Target, a glutathione peroxidase from Basidiomycota (possibly one domain of it): MTSEEIKKKVEDAINDHAIVAFTKSHCPYCKATKKTFEELNKEIHVVELDQCEDGAEIQAYLKTKTGQGTVPNIFIHQNHIGGNSDLQKLKEEGELLKMFH

Starting design, a 93-residue minibinder: SSSPAAIAAARAKMDKLEEVMVAEMLRAKAYYMKQAKKNGNALTEMKFKLMDLMEKLRNKIDDIIEEEGITDDEIIDELIKEHLDRAKKKVEQ

A model of the two together, with the target as the first chain:
Amino acid sequence: MTSEEIKKKVEDAINDHAIVAFTKSHCPYCKATKKTFEELNKEIHVVELDQCEDGAEIQAYLKTKTGQGTVPNIFIHQNHIGGNSDLQKLKEEGELLKMFH
Amino acid sequence: SSSPAAIAAARAKMDKLEEVMVAEMLRAKAYYMKQAKKNGNALTEMKFKLMDLMEKLRNKIDDIIEEEGITDDEIIDELIKEHLDRAKKKVEQ
Repeated sequence: MTSEEIKKKVEDAINDHAIVAFTKSHCPYCKATKKTFEELNKEIHVVELDQCEDGAEIQAYLKTKTGQGTVPNIFIHQNHIGGNSDLQKLKEEGELLKMFH
Repeated sequence: SSSPAAIAAARAKMDKLEEVMVAEMLRAKAYYMKQAKKNGNALTEMKFKLMDLMEKLRNKIDDIIEEEGITDDEIIDELIKEHLDRAKKKVEQ
């Protein structure tokens, strides 16, 4: 895919879903992220980067967009949350539920 | 699937990465344990800092897997589990 097609694919995923996580299948921290949203009864859209042909290009674009090259890479209502440690911190601080408005 | 030579090279790089990351985690732990004498939320900050460093270790393992060309899912799962479990144990002792 071209770089403009990669950008569109990523932006569409972020814009079309309330909660998006970019993940990899061999990642316990991605599993922890999914479990957190499951426990809150929140639907999450998952893009598994190691299961798609353009996953490396998507990950590179996310690093350019957000400064974060790591997975999980989490967005709630188009706001960049960060990784699993950032999500768990928001949850413990009582700030996570506020993000769903 | 992946050759024994590629797996051995990956393990050597991951052992070194683990050592570097464990040292960083132990420095963070020492810092926050010292701060806990003065600051009631230092242990909470330590928890999230250590979680962040473990996440970074996991992600840096991916760089090594890609570099060495390892594609066997069962080998990948074992390498990840081995190094994460070992790092966690070294930091918790």

The binder's second helix runs across the target from Lys24 and the His26–Tyr29 segment, past the Thr70–Val71 loop, to the helix carrying Asn84, Ser85, Gln88, Lys89 and Glu92. Its third helix rests against target His26 and Pro28. All structures and binding changes here come from computational prediction, and none is measured. Mutations are always in the binder.

The first mutant is Glu55Leu+Asp73Ser. Glu55 lies against target Tyr29 and hydrogen-bonds to the Asn84–Ser85 backbone and to Ser85, while Asp73 bonds to target His26. The predicted verdict is a greatly impaired binder, with no reliable pose. Leucine's side chain cannot accept hydrogen bonds, a plausible cause, though the shorter serine may contribute.

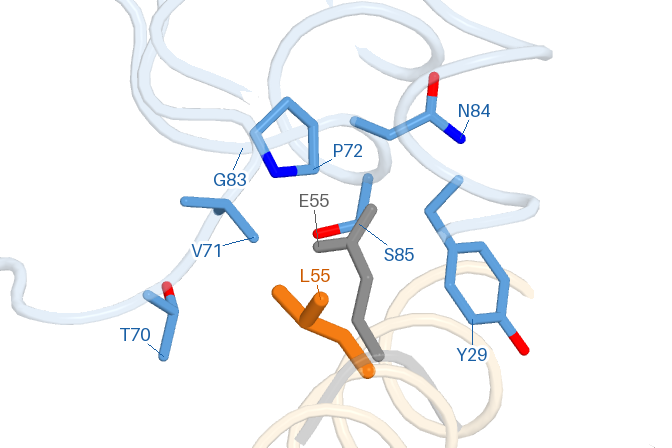
Glu55Leu laid onto the earlier pose near target Tyr29, Asn84 and Ser85, with the old side chain gray, the new one orange and target residues blue. The close-ups each come from a single predicted structure, whose polar contacts are dashed; the description keeps to bonds found in a majority of the models.

Phe48Gln+Met54Gln replaces a ring lying on target Gln88, Lys89 and Glu92, and a methionine that grazes target Tyr29. The pair may render the binder far less potent than the starting design. No convincing complex forms, perhaps because glutamine covers those long target side chains poorly.

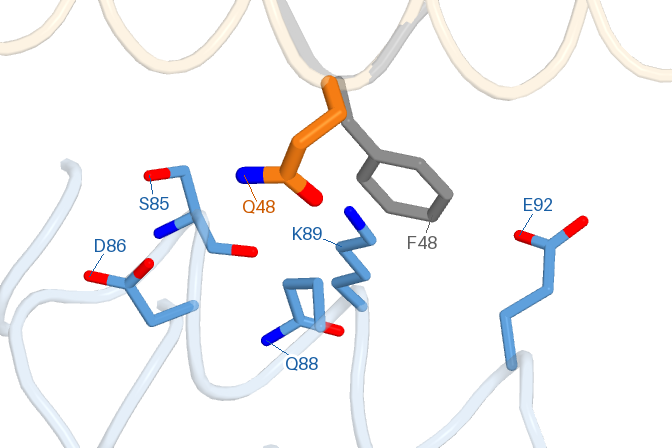
Phe48Gln laid onto the earlier pose beside target Gln88, Lys89 and Glu92.

Glu55Asn+Arg58Lys changes Glu55 along with an arginine that bonds to the target's His26 backbone and touches its Cys27 and Tyr29. For this mutant, predicted binding is much lower, and its placement is uncertain. Both replacements are shorter and may fall short of their backbone partners.

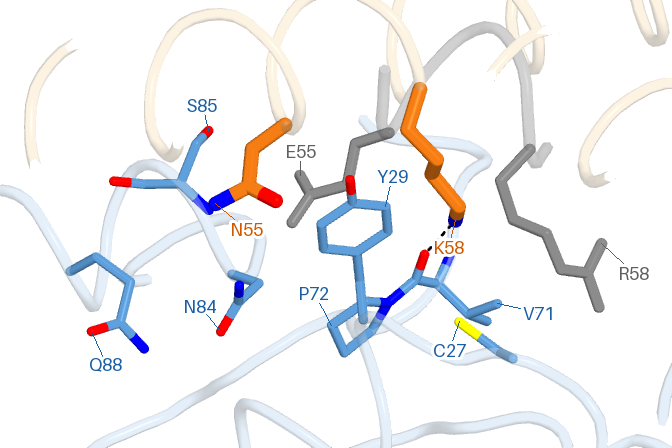
Glu55Asn+Arg58Lys with target Cys27, Tyr29, Asn84 and Ser85.

Ala6Ser+Ile76Glu alters a first-helix residue with no steady target contact and an isoleucine resting on target His26. It is a predicted gain for binding and becomes the running best. Neither new residue holds a steady contact, and the binder loses its Asp62 salt bridge to target Lys24 and its Asp73 bond to target His26. Despite some new packing by binder Glu55 and Arg58, the contacts do not explain the gain.

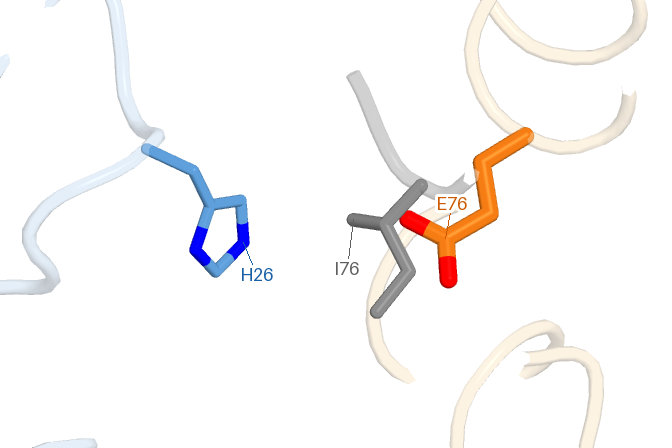
Ile76Glu beside target His26.

Phe48Lys+Glu55Ile removes both the ring on the target's Gln88–Glu92 stretch and the carboxylate at its Asn84–Ser85 backbone. The computed verdict is a severely impaired binder that finds no dependable pose. Lysine would bring positive charge near target Lys89, and isoleucine offers no side-chain hydrogen bonds, so either could be responsible.

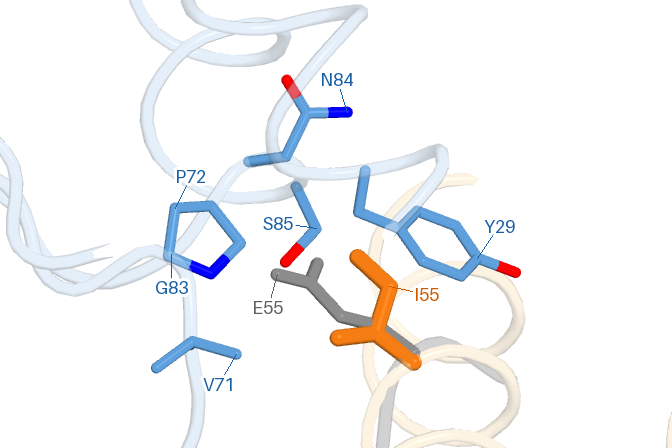
Glu55Ile laid onto the earlier pose near target Tyr29, Gly83, Asn84 and Ser85.

In Thr44Arg+Arg58Tyr, the old threonine just brushes target Glu92, and the old arginine bonds to the target's His26 backbone and lies on its Pro28 and Tyr29. The pair is predicted to render the binder far more potent, and both mutations are carried forward. Arg44 reaches target Glu92 and Glu93, while Tyr58 covers target Cys27, Pro28 and Tyr29. Binder Asp62 and Glu66 form salt bridges with target Lys24, and Asp73 regains its bond to target His26. A flat ring probably suits the proline and tyrosine surface, and arginine the acidic patch, but their shares cannot be separated.

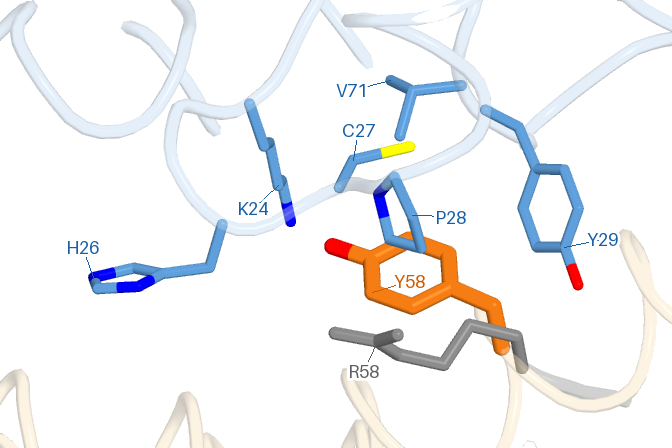
Arg58Tyr with target Cys27, Pro28 and Tyr29.

Glu45Gln+Phe48Leu changes a glutamate now salt-bridged to target Lys89 and the neighboring ring on target Gln88, Lys89 and Glu92. For this pair, modelled binding is lower. Gln45 has no lasting contact, Leu48 misses target Glu92, and binder Arg44 and Lys47 also lose hold of that residue. Leucine may be too small to support this end of the interface.

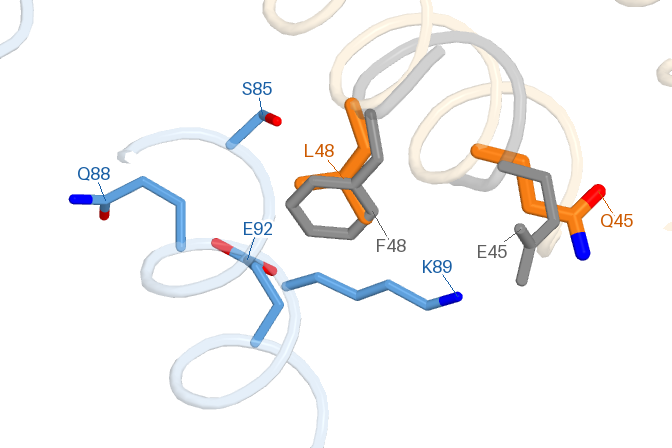
Phe48Leu+Glu45Gln near target Gln88, Lys89 and Glu92.

Ser2Asn+Glu76Ile changes a loop residue without steady target contact and reverts position 76, where glutamate by now hydrogen-bonds to target His26. This is a computed gain for binding and the new running best. Ile76 packs on the histidine, and Asn2 makes no steady contact. Swaps in both directions at 76 have accompanied gains, so the contacts establish no preference there.

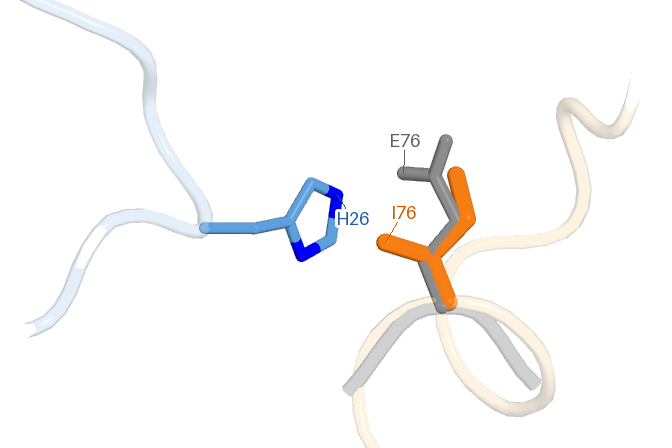
Glu76Ile beside target His26.

Glu45Arg+Glu55Arg reverses two charges, one paired with target Lys89 but close to target Glu93, the other at the target's Asn84–Ser85 backbone. The predicted verdict is a heavily impaired binder. Arg45 has no stable partner. Arg55 still touches target Tyr29 but trades the backbone bonds for one to target Thr70. Backbone NH groups at the start of a helix favor an acceptor, which likely makes arginine a poor fit.

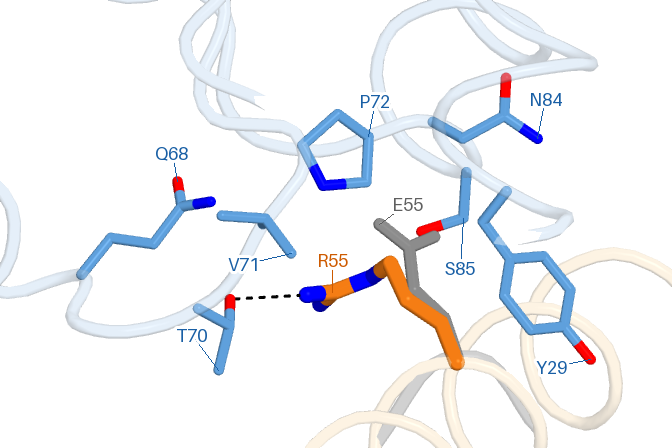
Glu55Arg among target Tyr29, Thr70, Asn84 and Ser85.

Asn59Tyr+Glu66Gln replaces an asparagine that touches target Thr70 and bonds to the target's Val71 backbone, plus a glutamate paired with target Lys24. It may render the binder less potent than the running best. Tyr59 lies on target Gly69 and Thr70 without the backbone bond, and Gln66 only skims the lysine. The added packing apparently fails to repay two lost polar interactions.

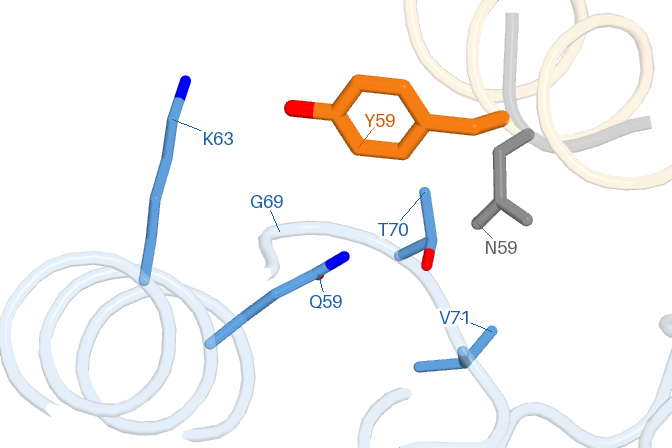
Asn59Tyr near target Gly69, Thr70 and Val71.

Glu55Asp+Asp73Leu shortens the acid at the target's Asn84–Ser85 backbone and removes the one bonded to target His26. For this mutant, expected binding is lower. Asp55 keeps only its contact with target Tyr29, while Leu73 disengages and binder Asp77 loses its bond to the histidine. Charge alone seems insufficient at 55 without glutamate's reach.

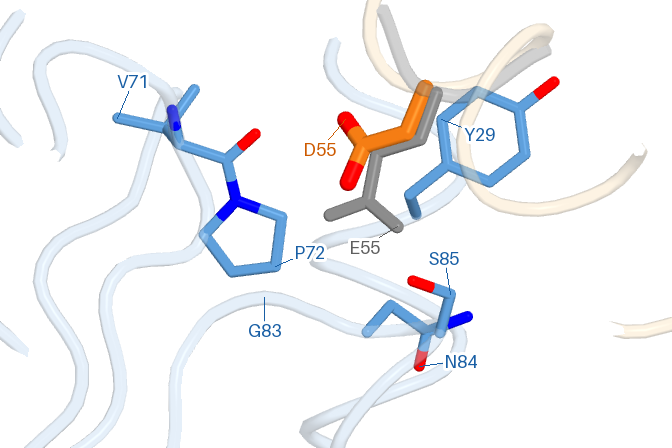
Glu55Asp with target Tyr29, Gly83, Asn84 and Ser85.

Asn59Asp+Asp73Glu alters the residues bonded to the target's Val71 backbone and to its His26. It is a predicted loss for binding. Asp59 stays on target Thr70 but bonds to target Gln59 instead of Val71, and Glu73 touches the histidine without bonding. Asparagine's amide can donate a hydrogen bond, which may be what both aspartate and tyrosine fail to reproduce here.

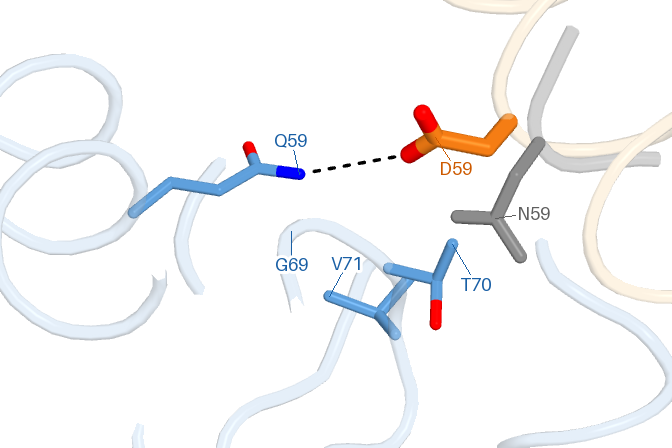
Asn59Asp near target Gln59, Thr70 and Val71.

Lys16Glu+Phe48Tyr pairs a first-helix position lacking steady target contact with the ring on target Gln88, Lys89 and Glu92. The modelled verdict is a roughly equivalent binder, and the running best stands. Glu16 stays unengaged, while Tyr48 keeps the packing and adds a hydrogen bond to target Glu92. The ring appears to matter more than the hydroxyl.

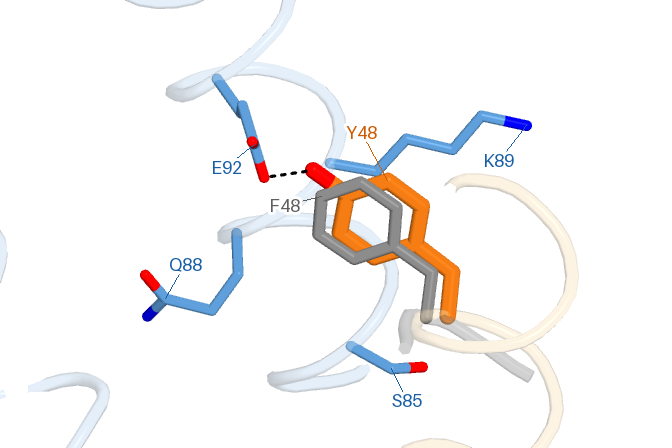
Phe48Tyr beside target Gln88, Lys89 and Glu92.

Arg44Tyr+Glu45Leu replaces an arginine that now only grazes target Glu92 and the glutamate between target Lys89 and Glu93. The pair may leave the binder about equally potent, and is not retained. Tyr44 bonds to target Glu93, and Leu45 scarcely meets the lysine. The salt bridge seems replaceable, perhaps because losing it also relieves repulsion from target Glu93.

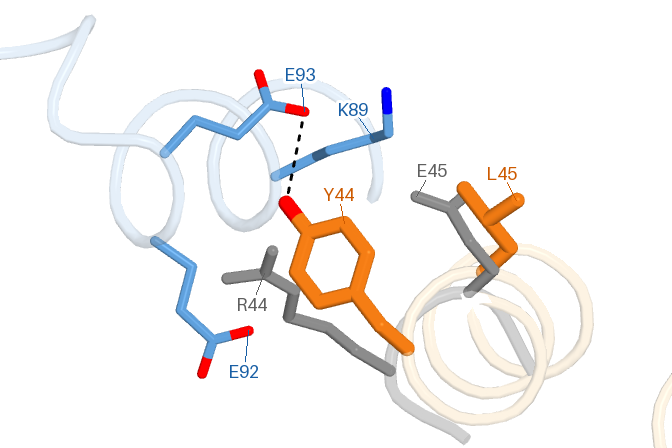
Arg44Tyr+Glu45Leu near target Lys89, Glu92 and Glu93.

Met54Val+Tyr58Leu changes the methionine at the edge of target Tyr29 and the ring over target Cys27, Pro28 and Tyr29. For this pair, predicted binding is far lower. Val54 packs on target Tyr29, but Leu58 misses target Cys27, and binder Leu84 slips off the tyrosine. This suggests a need for a broad ring at 58, though valine's low helix propensity could also hurt.

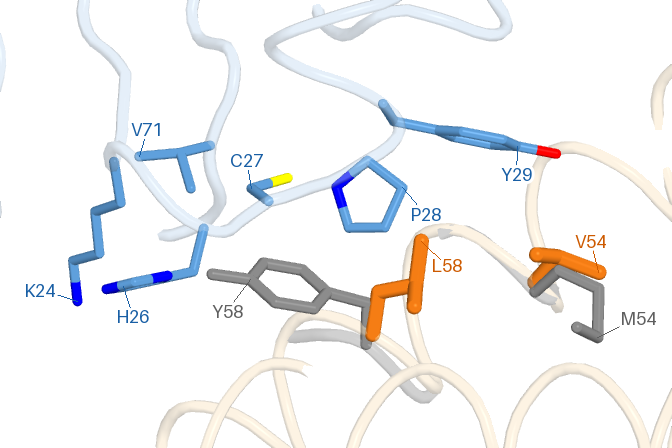
Tyr58Leu+Met54Val with target Cys27, Pro28 and Tyr29.

Met54Phe+Asp73Asn changes the same lightly engaged methionine and the aspartate bonded to target His26. It is close to binding-neutral in the prediction and is not kept. Phe54 remains peripheral. Binder Asn73 and Asp77 make no bond to target His26, but Tyr58 gains one, possibly compensating.

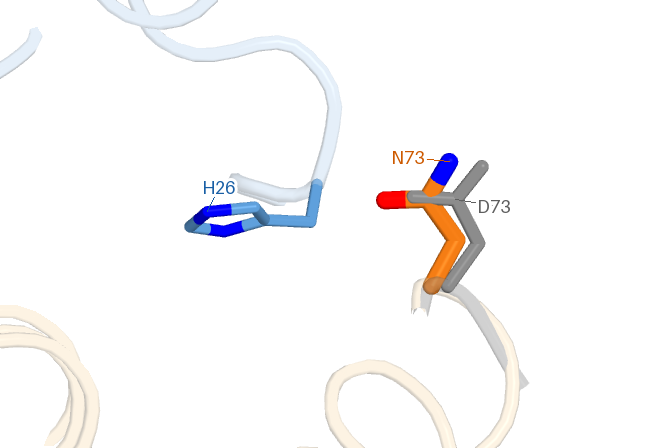
Asp73Asn beside target His26.

The best design overall carries Ser2Asn+Ala6Ser+Thr44Arg+Arg58Tyr, with Ile76 restored. It has a confidently modelled interface and is predicted to bind far better than the start.

Final design: SNSPASIAAARAKMDKLEEVMVAEMLRAKAYYMKQAKKNGNALREMKFKLMDLMEKLYNKIDDIIEEEGITDDEIIDELIKEHLDRAKKKVEQ

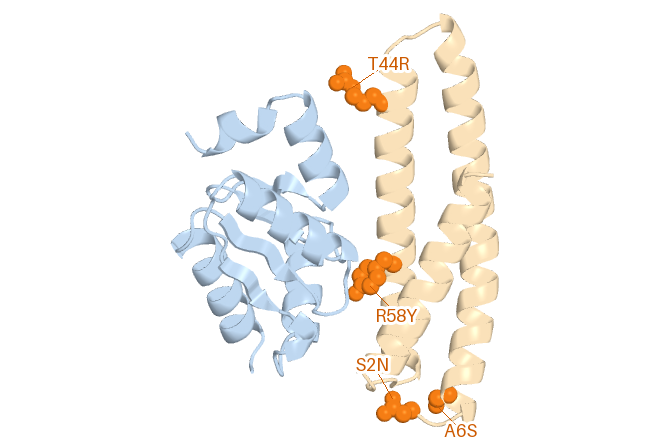
The final complex, with the target pale blue, the binder pale orange and side chains that differ from the start as orange spheres.

The predictions favor a binder anchored through its second helix, although every mutant is a pair and single-position preferences remain inferences. Position 55 calls for glutamate, long enough to accept hydrogen bonds from the target's Asn84–Ser85 backbone; every mutant replacing it fares worse. Aromatic rings suit both flanks, with phenylalanine or tyrosine at 48 against target Gln88, Lys89 and Glu92, and tyrosine at 58 against target Cys27, Pro28 and Tyr29. Asparagine is favored at 59 for the target's Val71 backbone, with acids at 62 and 66 facing its Lys24.

Binder positions 44, 45, 54, 73 and 76 appear more forgiving. The changes to avoid are shortening Glu55, making it hydrophobic or reversing its charge, putting non-aromatic residues in place of either ring, and giving up the backbone bond at 59.